The target is mitochondrial protein Mmf2, from Dikarya.

Target sequence: MSKVPINSSKLSCGGPYNQAVKSGGLIFCSGQAAVKDGNFVPGTIQEQTRLTIENLAEVLRVAGSSLEKLVKVNIFLTDIDDFAAMNEVYKEMLPDPMPARTTVAAGKIPLSSKGGKIEIECIAAE

Starting minibinder sequence: SARERRIRELIFRIEFVIRQIIEYRAKLKNGKGLSPEERKTIRRNIKRRIRILRRLQRKLKAAQ

The two are predicted to dock like this:
């Protein structure tokens, strides 16, 4: 069983992980947040959701996939009251048919101290 | 201002959704190899985006 590391040169890697790993016909993506050029971008939940999904889309592009091939999405909010506003942007950006999804309030995420509101990880088909 | 930022955000999202609708309609027009299921999915994506666009336009009017 092989696994192929995936990393976009357009995105930073802030820890001991790959941005995604391909294995068994699937692409397992590390969580992304509202980061651009290696820096957290403060903003509303709508702005942070958009940038986070854009970062996932870039990882998927390098992996030879796209948002159209998402199978599962896991969303981690720091505040469950942001769910409706996050969901508005999510519905705008993702195509039908929608992937499976879990959303939870995690209390804190790695970027919480800087104002991070959301982190998203996903699995896509090749 | 906060109001100006909100208006710019709504305009950006409206333009994004319009581009998606145009792209989906082009796929239907030019997609001679599409299965019935693929056509159904594209039409569903268009319908949902039209509903989203209407809601964004109402929000923009309310913000102005």
């Amino acid at each position: 069983m092989s696994k192929v590391p995936i990393n976009s040169s357009k995105l930073s890697c802030g820890g001991p992980y790959n941005q995604a790993v391909k294995s068994g016909g699937l692409i397992f993506c590390s969580g992304q947040a509202a980061v651009k050029d290696g820096n957290f971008v403060p903003g509303t939940i709508q702005e942070q959701t958009r940038l986070t999904i854009e970062n996932l889309a870039e990882v998927l592009r390098v992996a030879g996939s796209s948002l159209e091939k998402l199978v599962k999405v896991n969303i981690f909010l720091t505040d469950i009251d942001d769910f409706a506003a996050m969901n508005e942007v999510y519905k705008e950006m993702l195509p039908d048919p929608m992937p499976a999804r879990t959303t939870v309030a995690a209390g804190k995420i790695p970027l919480s101290s800087k104002g991070g509101k959301i982190e998203i990880e996903c699995i896509a088909a090749e | 201002s906060a109001r100006e930022r909100r208006i710019r955000e709504l305009i950006f999202r409206i333009e994004f959704v319009i581009r998606q609708i145009i792209e989906y309609r082009a796929k239907l027009k030019n997609g001679k190899g599409l299965s019935p299921e693929e056509r159904k999915t594209i039409r569903r994506n268009i319908k949902r985006r039209i509903r989203i666009l209407r809601r964004l336009q109402r929000k923009l009017k309310a913000a102005q």

Every structure and outcome here is a computational prediction, not a laboratory measurement.

## Variant 1: F12->Y, R13->Y, L56->I

Let's talk about F12->Y, R13->Y and L56->I. On the binder's first helix, F12 rests against target R50, and R13 forms salt bridges with target E88 and E92. On its second helix, L56 grazes E92.

Together, these replacements are predicted to hurt binding badly, so the starting design remains the parent sequence. No reliable bound arrangement emerges. Losing the positive charge at position 13 is a plausible cause, but the three effects can't be separated here.

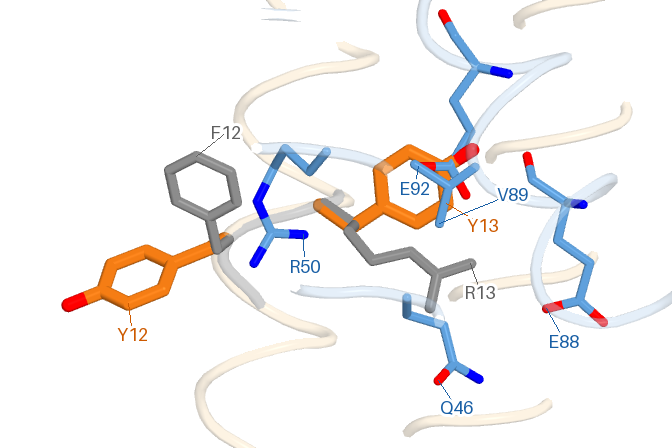
R13->Y and F12->Y laid onto the earlier design's pose, with old side chains gray, new ones orange, and target Q46, R50, E88, V89 and E92 blue. Only one of the repeated predictions is pictured each time, with dashes for its possible hydrogen bonds; only those that persist from model to model count as bonds in the text.

## Variant 2: F16->W

F16, on the first helix, lies against target M93. If the binder undergoes F16->W, the complex is expected to form more readily, and this becomes the parent sequence.

The tryptophan touches target E54, L67 and M93 and hydrogen-bonds to the M93 backbone. Its larger ring probably covers more surface while supplying an NH donor that phenylalanine lacks. Elsewhere, binder R5 and E9 gain packing contacts, while Q20 loses a hydrogen bond to the target backbone.

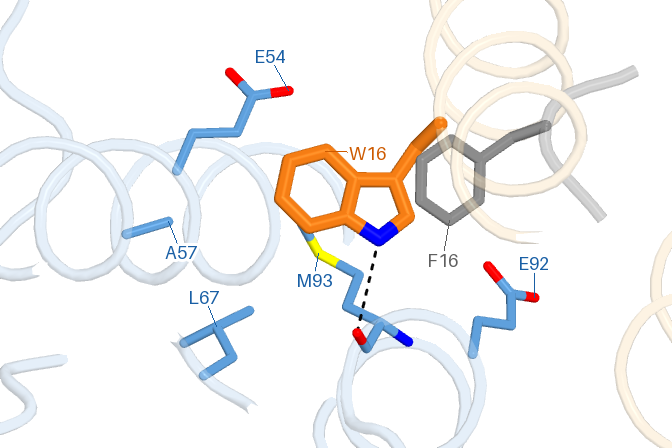
F16->W beside target E54, A57, L67, E92 and M93.

## Variant 3: R13->Q

Binder R13 pairs with target E88 and E92. Our calculations indicate that R13->Q strongly disfavors complex formation, so arginine stays.

The variant can't be placed on the target with confidence. Glutamine is polar but shorter and uncharged, which suggests that this acidic patch needs arginine's charge, its reach, or both.

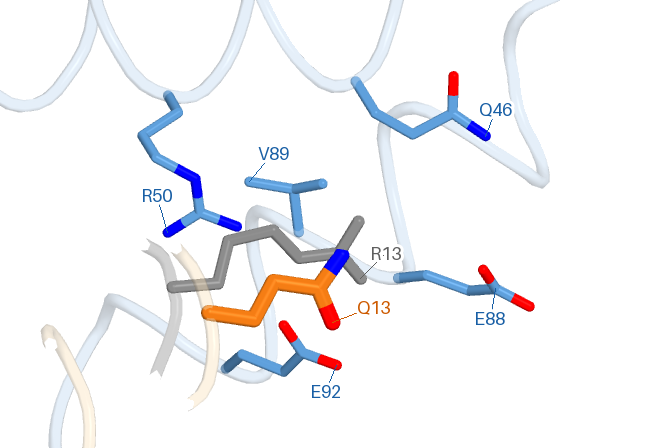
R13->Q near target Q46, R50, E88, V89 and E92.

## Variant 4: Y24->W

Y24, late in the first helix, leans on target E68 and hydrogen-bonds to it. For the Y24->W variant, we'd expect binding on par with that of the parent sequence, which is retained.

Tryptophan keeps the hydrogen bond and rests against target P95 instead. It appears to trade one packing contact for another of similar value.

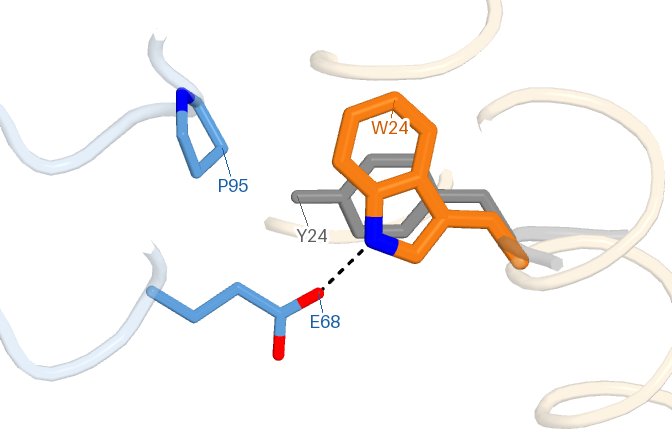
Y24->W with target E68 and P95.

## Variant 5: F12->M, N45->S, R49->F

Binder F12 contacts target R50. On the second helix, N45 touches target P95 and D96 and hydrogen-bonds to the D96 backbone, while R49 touches P95 and bonds to the backbone of target L94. Combining F12->M, N45->S and R49->F is predicted to make a looser binder, so the set is dropped.

M12 still meets R50, and F49 lies against L94 and P95. S45 keeps the hydrogen bond but loses the packing, although binder T41 now reaches D96. Serine may be too small, but no single replacement can be blamed.

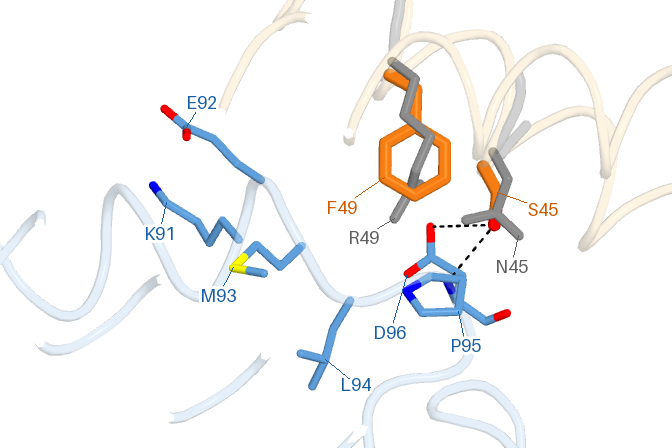
R49->F and N45->S along target K91 through D96.

## Variant 6: W16->F, R44->Y, R49->Y

Binder W16 spans target E54, L67 and M93. On the second helix, R44 brushes target D96, and R49 engages L94 and P95. All told, the variant with W16->F, R44->Y and R49->Y is modelled to bind more weakly and isn't kept.

Y44 meets D96, and Y49 touches P95 and bonds to the M93 backbone. F16, however, retains only its packing against M93. Undoing the earlier tryptophan gain probably contributes, while the tyrosines' effects remain unclear.

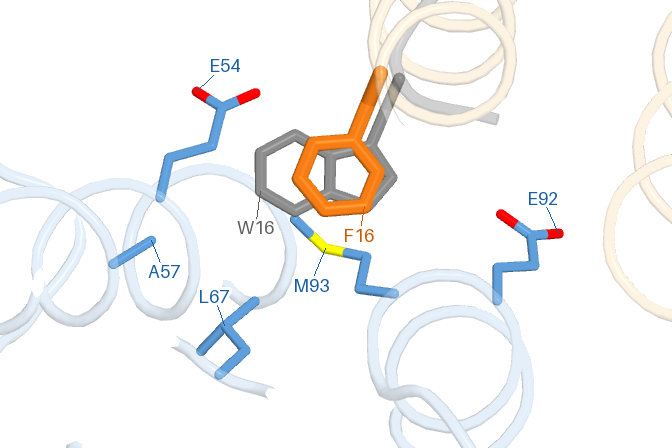
W16->F beside target E54, A57, L67, E92 and M93.

## Variant 7: R49->F

Let's talk about R49->F alone, which replaces an arginine that touches target P95 and hydrogen-bonds to the L94 backbone. It is predicted to help binding and joins the parent sequence.

F49 keeps the P95 contact without the hydrogen bond, so the contacts don't readily explain the gain. Perhaps a nonpolar ring costs less to bury beside proline than a charged group does. The result also points to F12->M, N45->S or both as the trouble in variant 5.

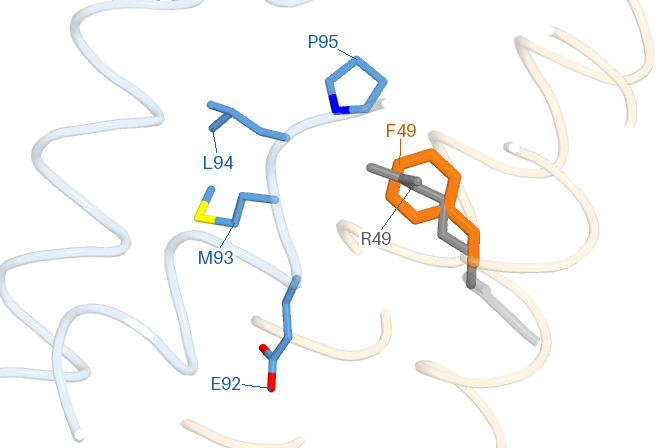
R49->F next to target E92, M93, L94 and P95.

## Variant 8: K59->R

K59, near the end of the second helix, forms a salt bridge with target E88. With K59->R, the complex is predicted to form about as readily, so the parent sequence is unchanged.

Arginine makes the same bridge, suggesting that either positive side chain serves.

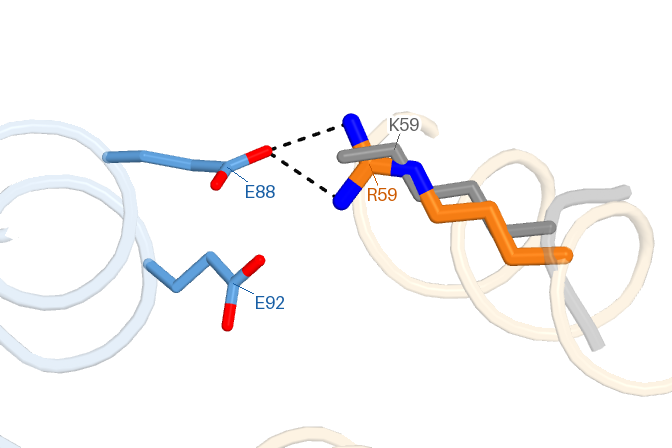
K59->R with target E88 and E92.

## Variant 9: Y24->W

With F49 now in the binder, Y24 hydrogen-bonds to target E68 and sits against P95. Our calculations indicate that Y24->W is roughly neutral toward complex formation, and it isn't adopted here.

W24 lies against both residues but lacks the hydrogen bond. The added packing may offset that loss.

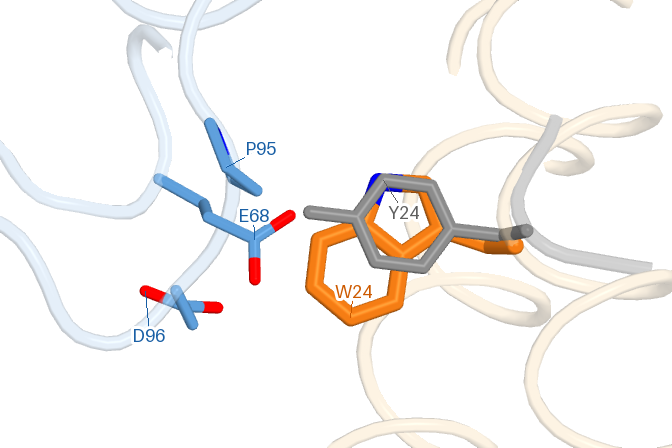
Y24->W near target E68, P95 and D96.

## Variant 10: E9->R

E9, on the first helix, touches target E47 and R50, forming a salt bridge with R50 while sitting near the like charge of E47. For the E9->R variant, we'd expect much weaker binding than the parent sequence's, so glutamate stays.

R9 touches only E47, and binder R5 loses its salt bridge to E47 and its hydrogen bond to the backbone of target P42. Reversing the charge seems to disrupt a network of pairings worth more than any repulsion it relieves.

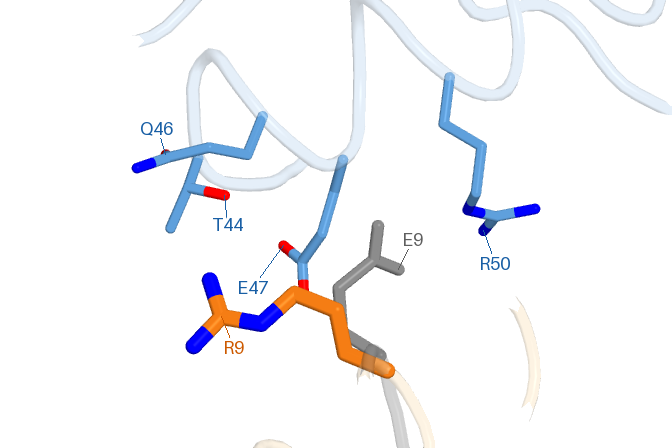
E9->R among target T44, Q46, E47 and R50.

## Variant 11: R5->T, K27->Q, K59->F

Binder R5 and K27, at opposite ends of the first helix, pair with target E47 and E68 respectively, and K59 pairs with E88. R5 also bonds to the target's P42 backbone. Together, R5->T, K27->Q and K59->F are predicted to make a far looser binder and are discarded.

T5 and Q27 only skim their former partners, and F59 finds no consistent contact. Removing these salt bridges together probably costs too much attraction to the target's glutamates.

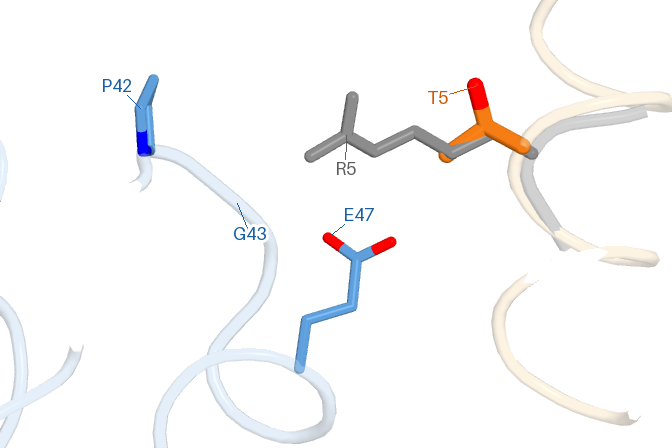
R5->T near target P42, G43 and E47.

## Variant 12: F12->V, Y24->W, F49->I

Binder F12 meets target R50, Y24 meets E68 and P95, and F49 also rests on P95. All told, the variant with F12->V, Y24->W and F49->I is computed to bind more weakly, leaving the parent sequence in place.

V12 and W24 keep those contacts, but I49 touches target E92 instead of P95, and binder W16 loses its hydrogen bond to M93. Since Y24->W alone is neutral, the smaller, beta-branched valine and isoleucine are the likelier culprits.

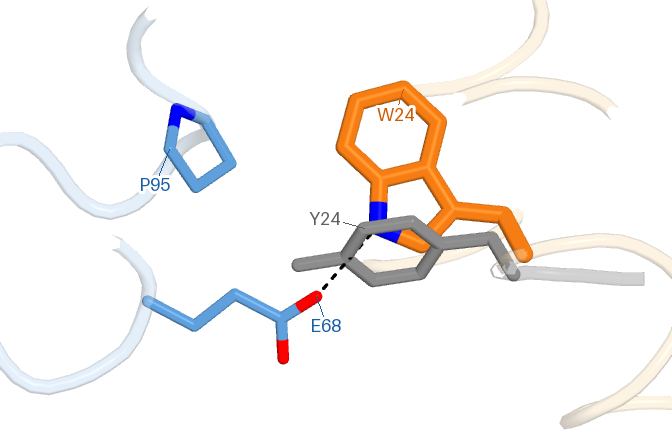
Y24->W beside target E68 and P95.

## Variant 13: R5->Q, L56->P, K59->R

Let's talk about R5->Q, L56->P and K59->R. Binder R5 engages target P42 and E47, L56 rests on E92, and K59 pairs with E88. The combination is predicted to hurt binding severely and is dropped.

No dependable complex emerges. Proline probably distorts the second helix, and glutamine can't form the E47 salt bridge, but neither effect is isolated.

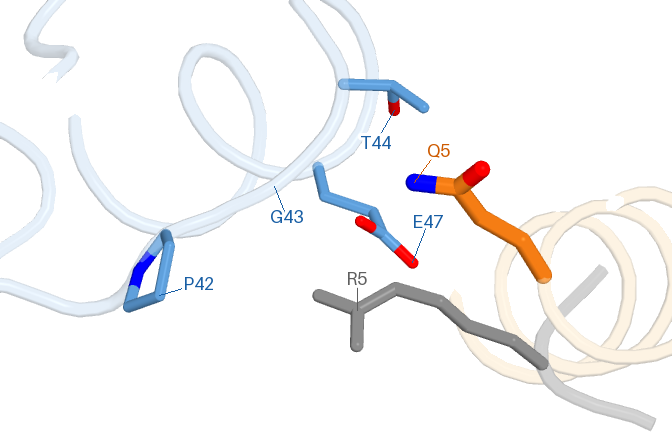
R5->Q with target P42, G43, T44 and E47.

## Variant 14: F12->L

Binder F12 lies against target R50. If the binder undergoes F12->L, its complex is expected to form about as readily, and the parent sequence keeps phenylalanine.

Leucine preserves the contact, so an aromatic ring appears unnecessary here.

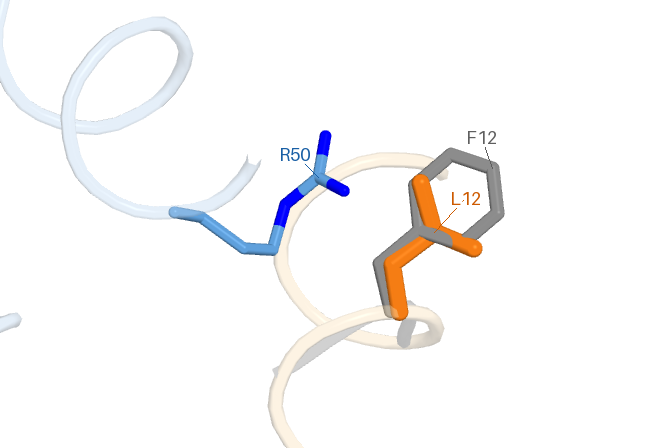
F12->L beside target R50.

## Variant 15: E9->H, N45->I, R48->P

Binder E9 pairs with target R50, and N45 contacts P95 and D96. R48, on the second helix, bonds to the backbone of target K91 and L94 and forms a salt bridge with D96. Our calculations indicate that E9->H, N45->I and R48->P together strongly disfavor complex formation, so none is kept.

The binder's placement is too uncertain to read contacts from. Lost polar interactions and a proline within a helix could both contribute.

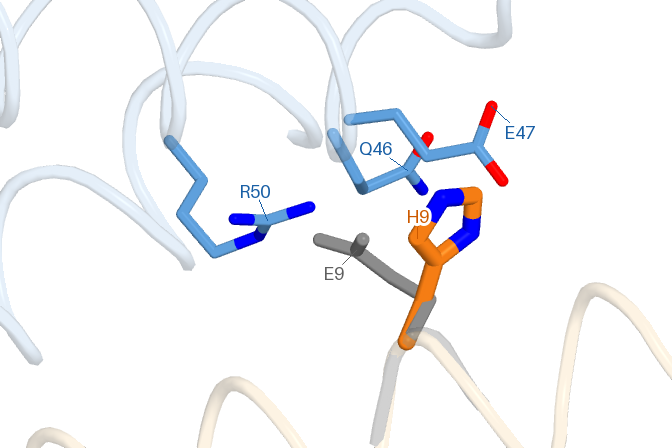
E9->H laid onto the earlier design's pose, near target Q46, E47 and R50.

## Variant 16: Q20->M, Y24->W, K59->R

Q20, on the first helix, has no consistent target contact at this point. Binder Y24 meets target E68 and P95, and K59 pairs with E88. For the variant with Q20->M, Y24->W and K59->R, we'd expect stronger binding, and all three enter the parent sequence.

W24 and R59 preserve the existing interactions, M20 reaches P95, and binder F49 now lies against target E92, M93 and L94. The other two replacements are neutral individually, so methionine's nonpolar packing is the likeliest explanation, though it may depend on them.

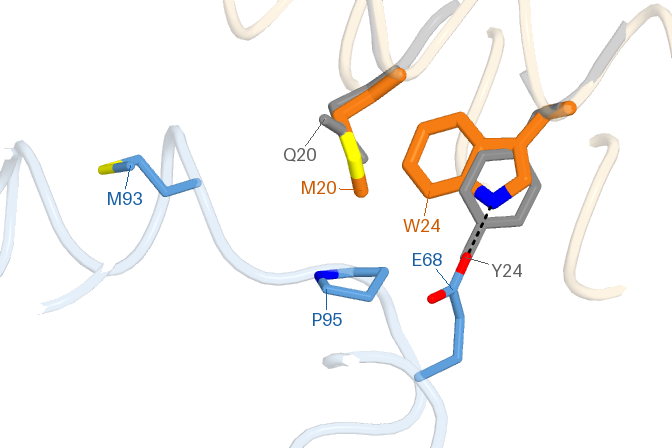
Y24->W and Q20->M around target E68, M93 and P95.

## Variant 17: M20->Q, W24->Y, F49->R

Binder M20 and W24 touch target P95, W24 bonds to E68, and F49 covers E92 through L94. Reverting them with M20->Q, W24->Y and F49->R is predicted to make a looser binder, so the parent sequence stands.

Q20 has no lasting contact, Y24 engages only E68, and R49 hydrogen-bonds to the E92 and L94 backbone. Those bonds apparently don't compensate for the lost nonpolar packing.

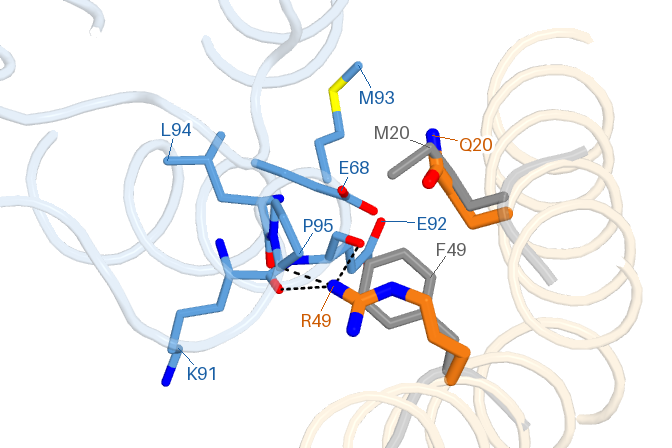
F49->R and M20->Q with target E68 and K91 through P95.

## Variant 18: R5->K

Binder R5 bonds to the backbone of target P42 and pairs with E47. All told, the R5->K variant is modelled to bind about the same and isn't carried forward.

K5 only grazes E47, while binder R13 gains packing against target E92. The specific bonds of R5 seem dispensable, at least when a positive charge remains.

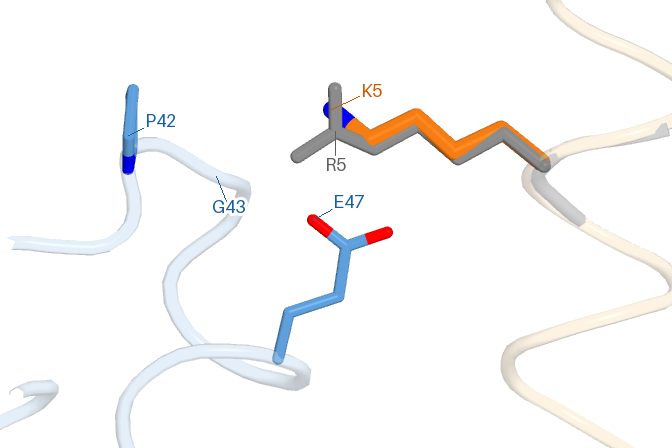
R5->K near target P42, G43 and E47.

## Variant 19: E9->D, R13->Q, I52->F

Let's talk about E9->D, R13->Q and I52->F. Binder E9 pairs with target R50, R13 pairs with E88 and E92, and I52 on the second helix rests on E92. The set is predicted to hurt binding greatly and is rejected.

The binder shifts: D9 pairs with target K36, Q13 bonds to R50, and F52 touches E92 and M93. Binder R5 loses its bonds, and R59 ends up near the like charge of target R50. R13->Q is very damaging alone in variant 3, so it may account for much of this.

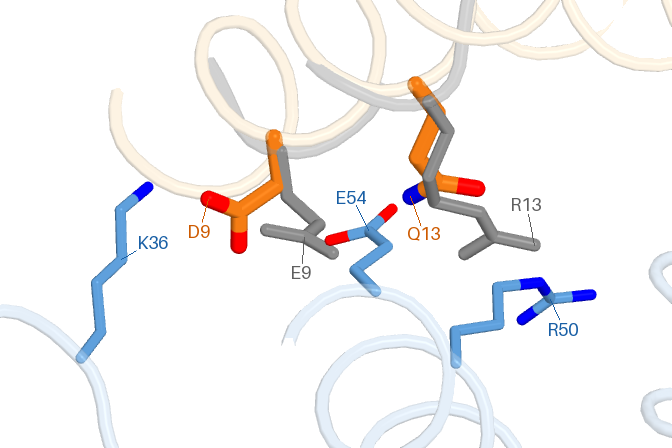
R13->Q and E9->D near target K36, R50 and E54, with the old binder laid onto the new pose.

## The resulting design

The best design is variant 16, which carries F16->W, Q20->M, Y24->W, R49->F and K59->R. It is predicted to bind far better than the start, with a confidently modelled interface.

Final sequence: SARERRIRELIFRIEWVIRMIIEWRAKLKNGKGLSPEERKTIRRNIKRFIRILRRLQRRLKAAQ

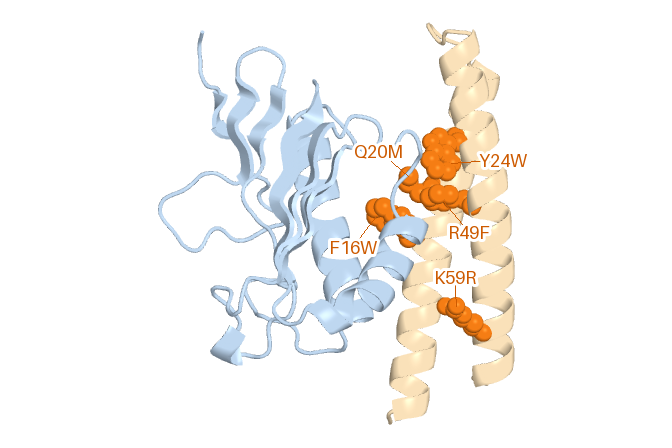
The whole final complex, with the target pale blue, the binder pale orange, and side chains that differ from the start as orange spheres.

The predictions favor large, mostly nonpolar side chains against the target's M93 to P95 stretch. Tryptophan at binder position 16, which adds a backbone hydrogen bond, and phenylalanine at 49 each help alone, and methionine at 20 probably contributes. Position 24 accepts tyrosine or tryptophan, and 12 accepts phenylalanine or leucine.

Around that patch, they favor complementary charges, most clearly binder R13 against target E88 and E92, and binder E9 against target R50. Lysine and arginine do about equally well at 5 and 59. Binder K27 pairs with target E68, N45 and R48 hold the target loop around D96, and I52 and L56 rest on E92, though none of these is tested alone.

The predictions argue against neutralizing position 13 or reversing the charge at 9. On the less direct evidence of combined replacements, they also discourage removing several salt bridges at once, putting beta-branched residues at 12 and 49, and placing proline in the second helix.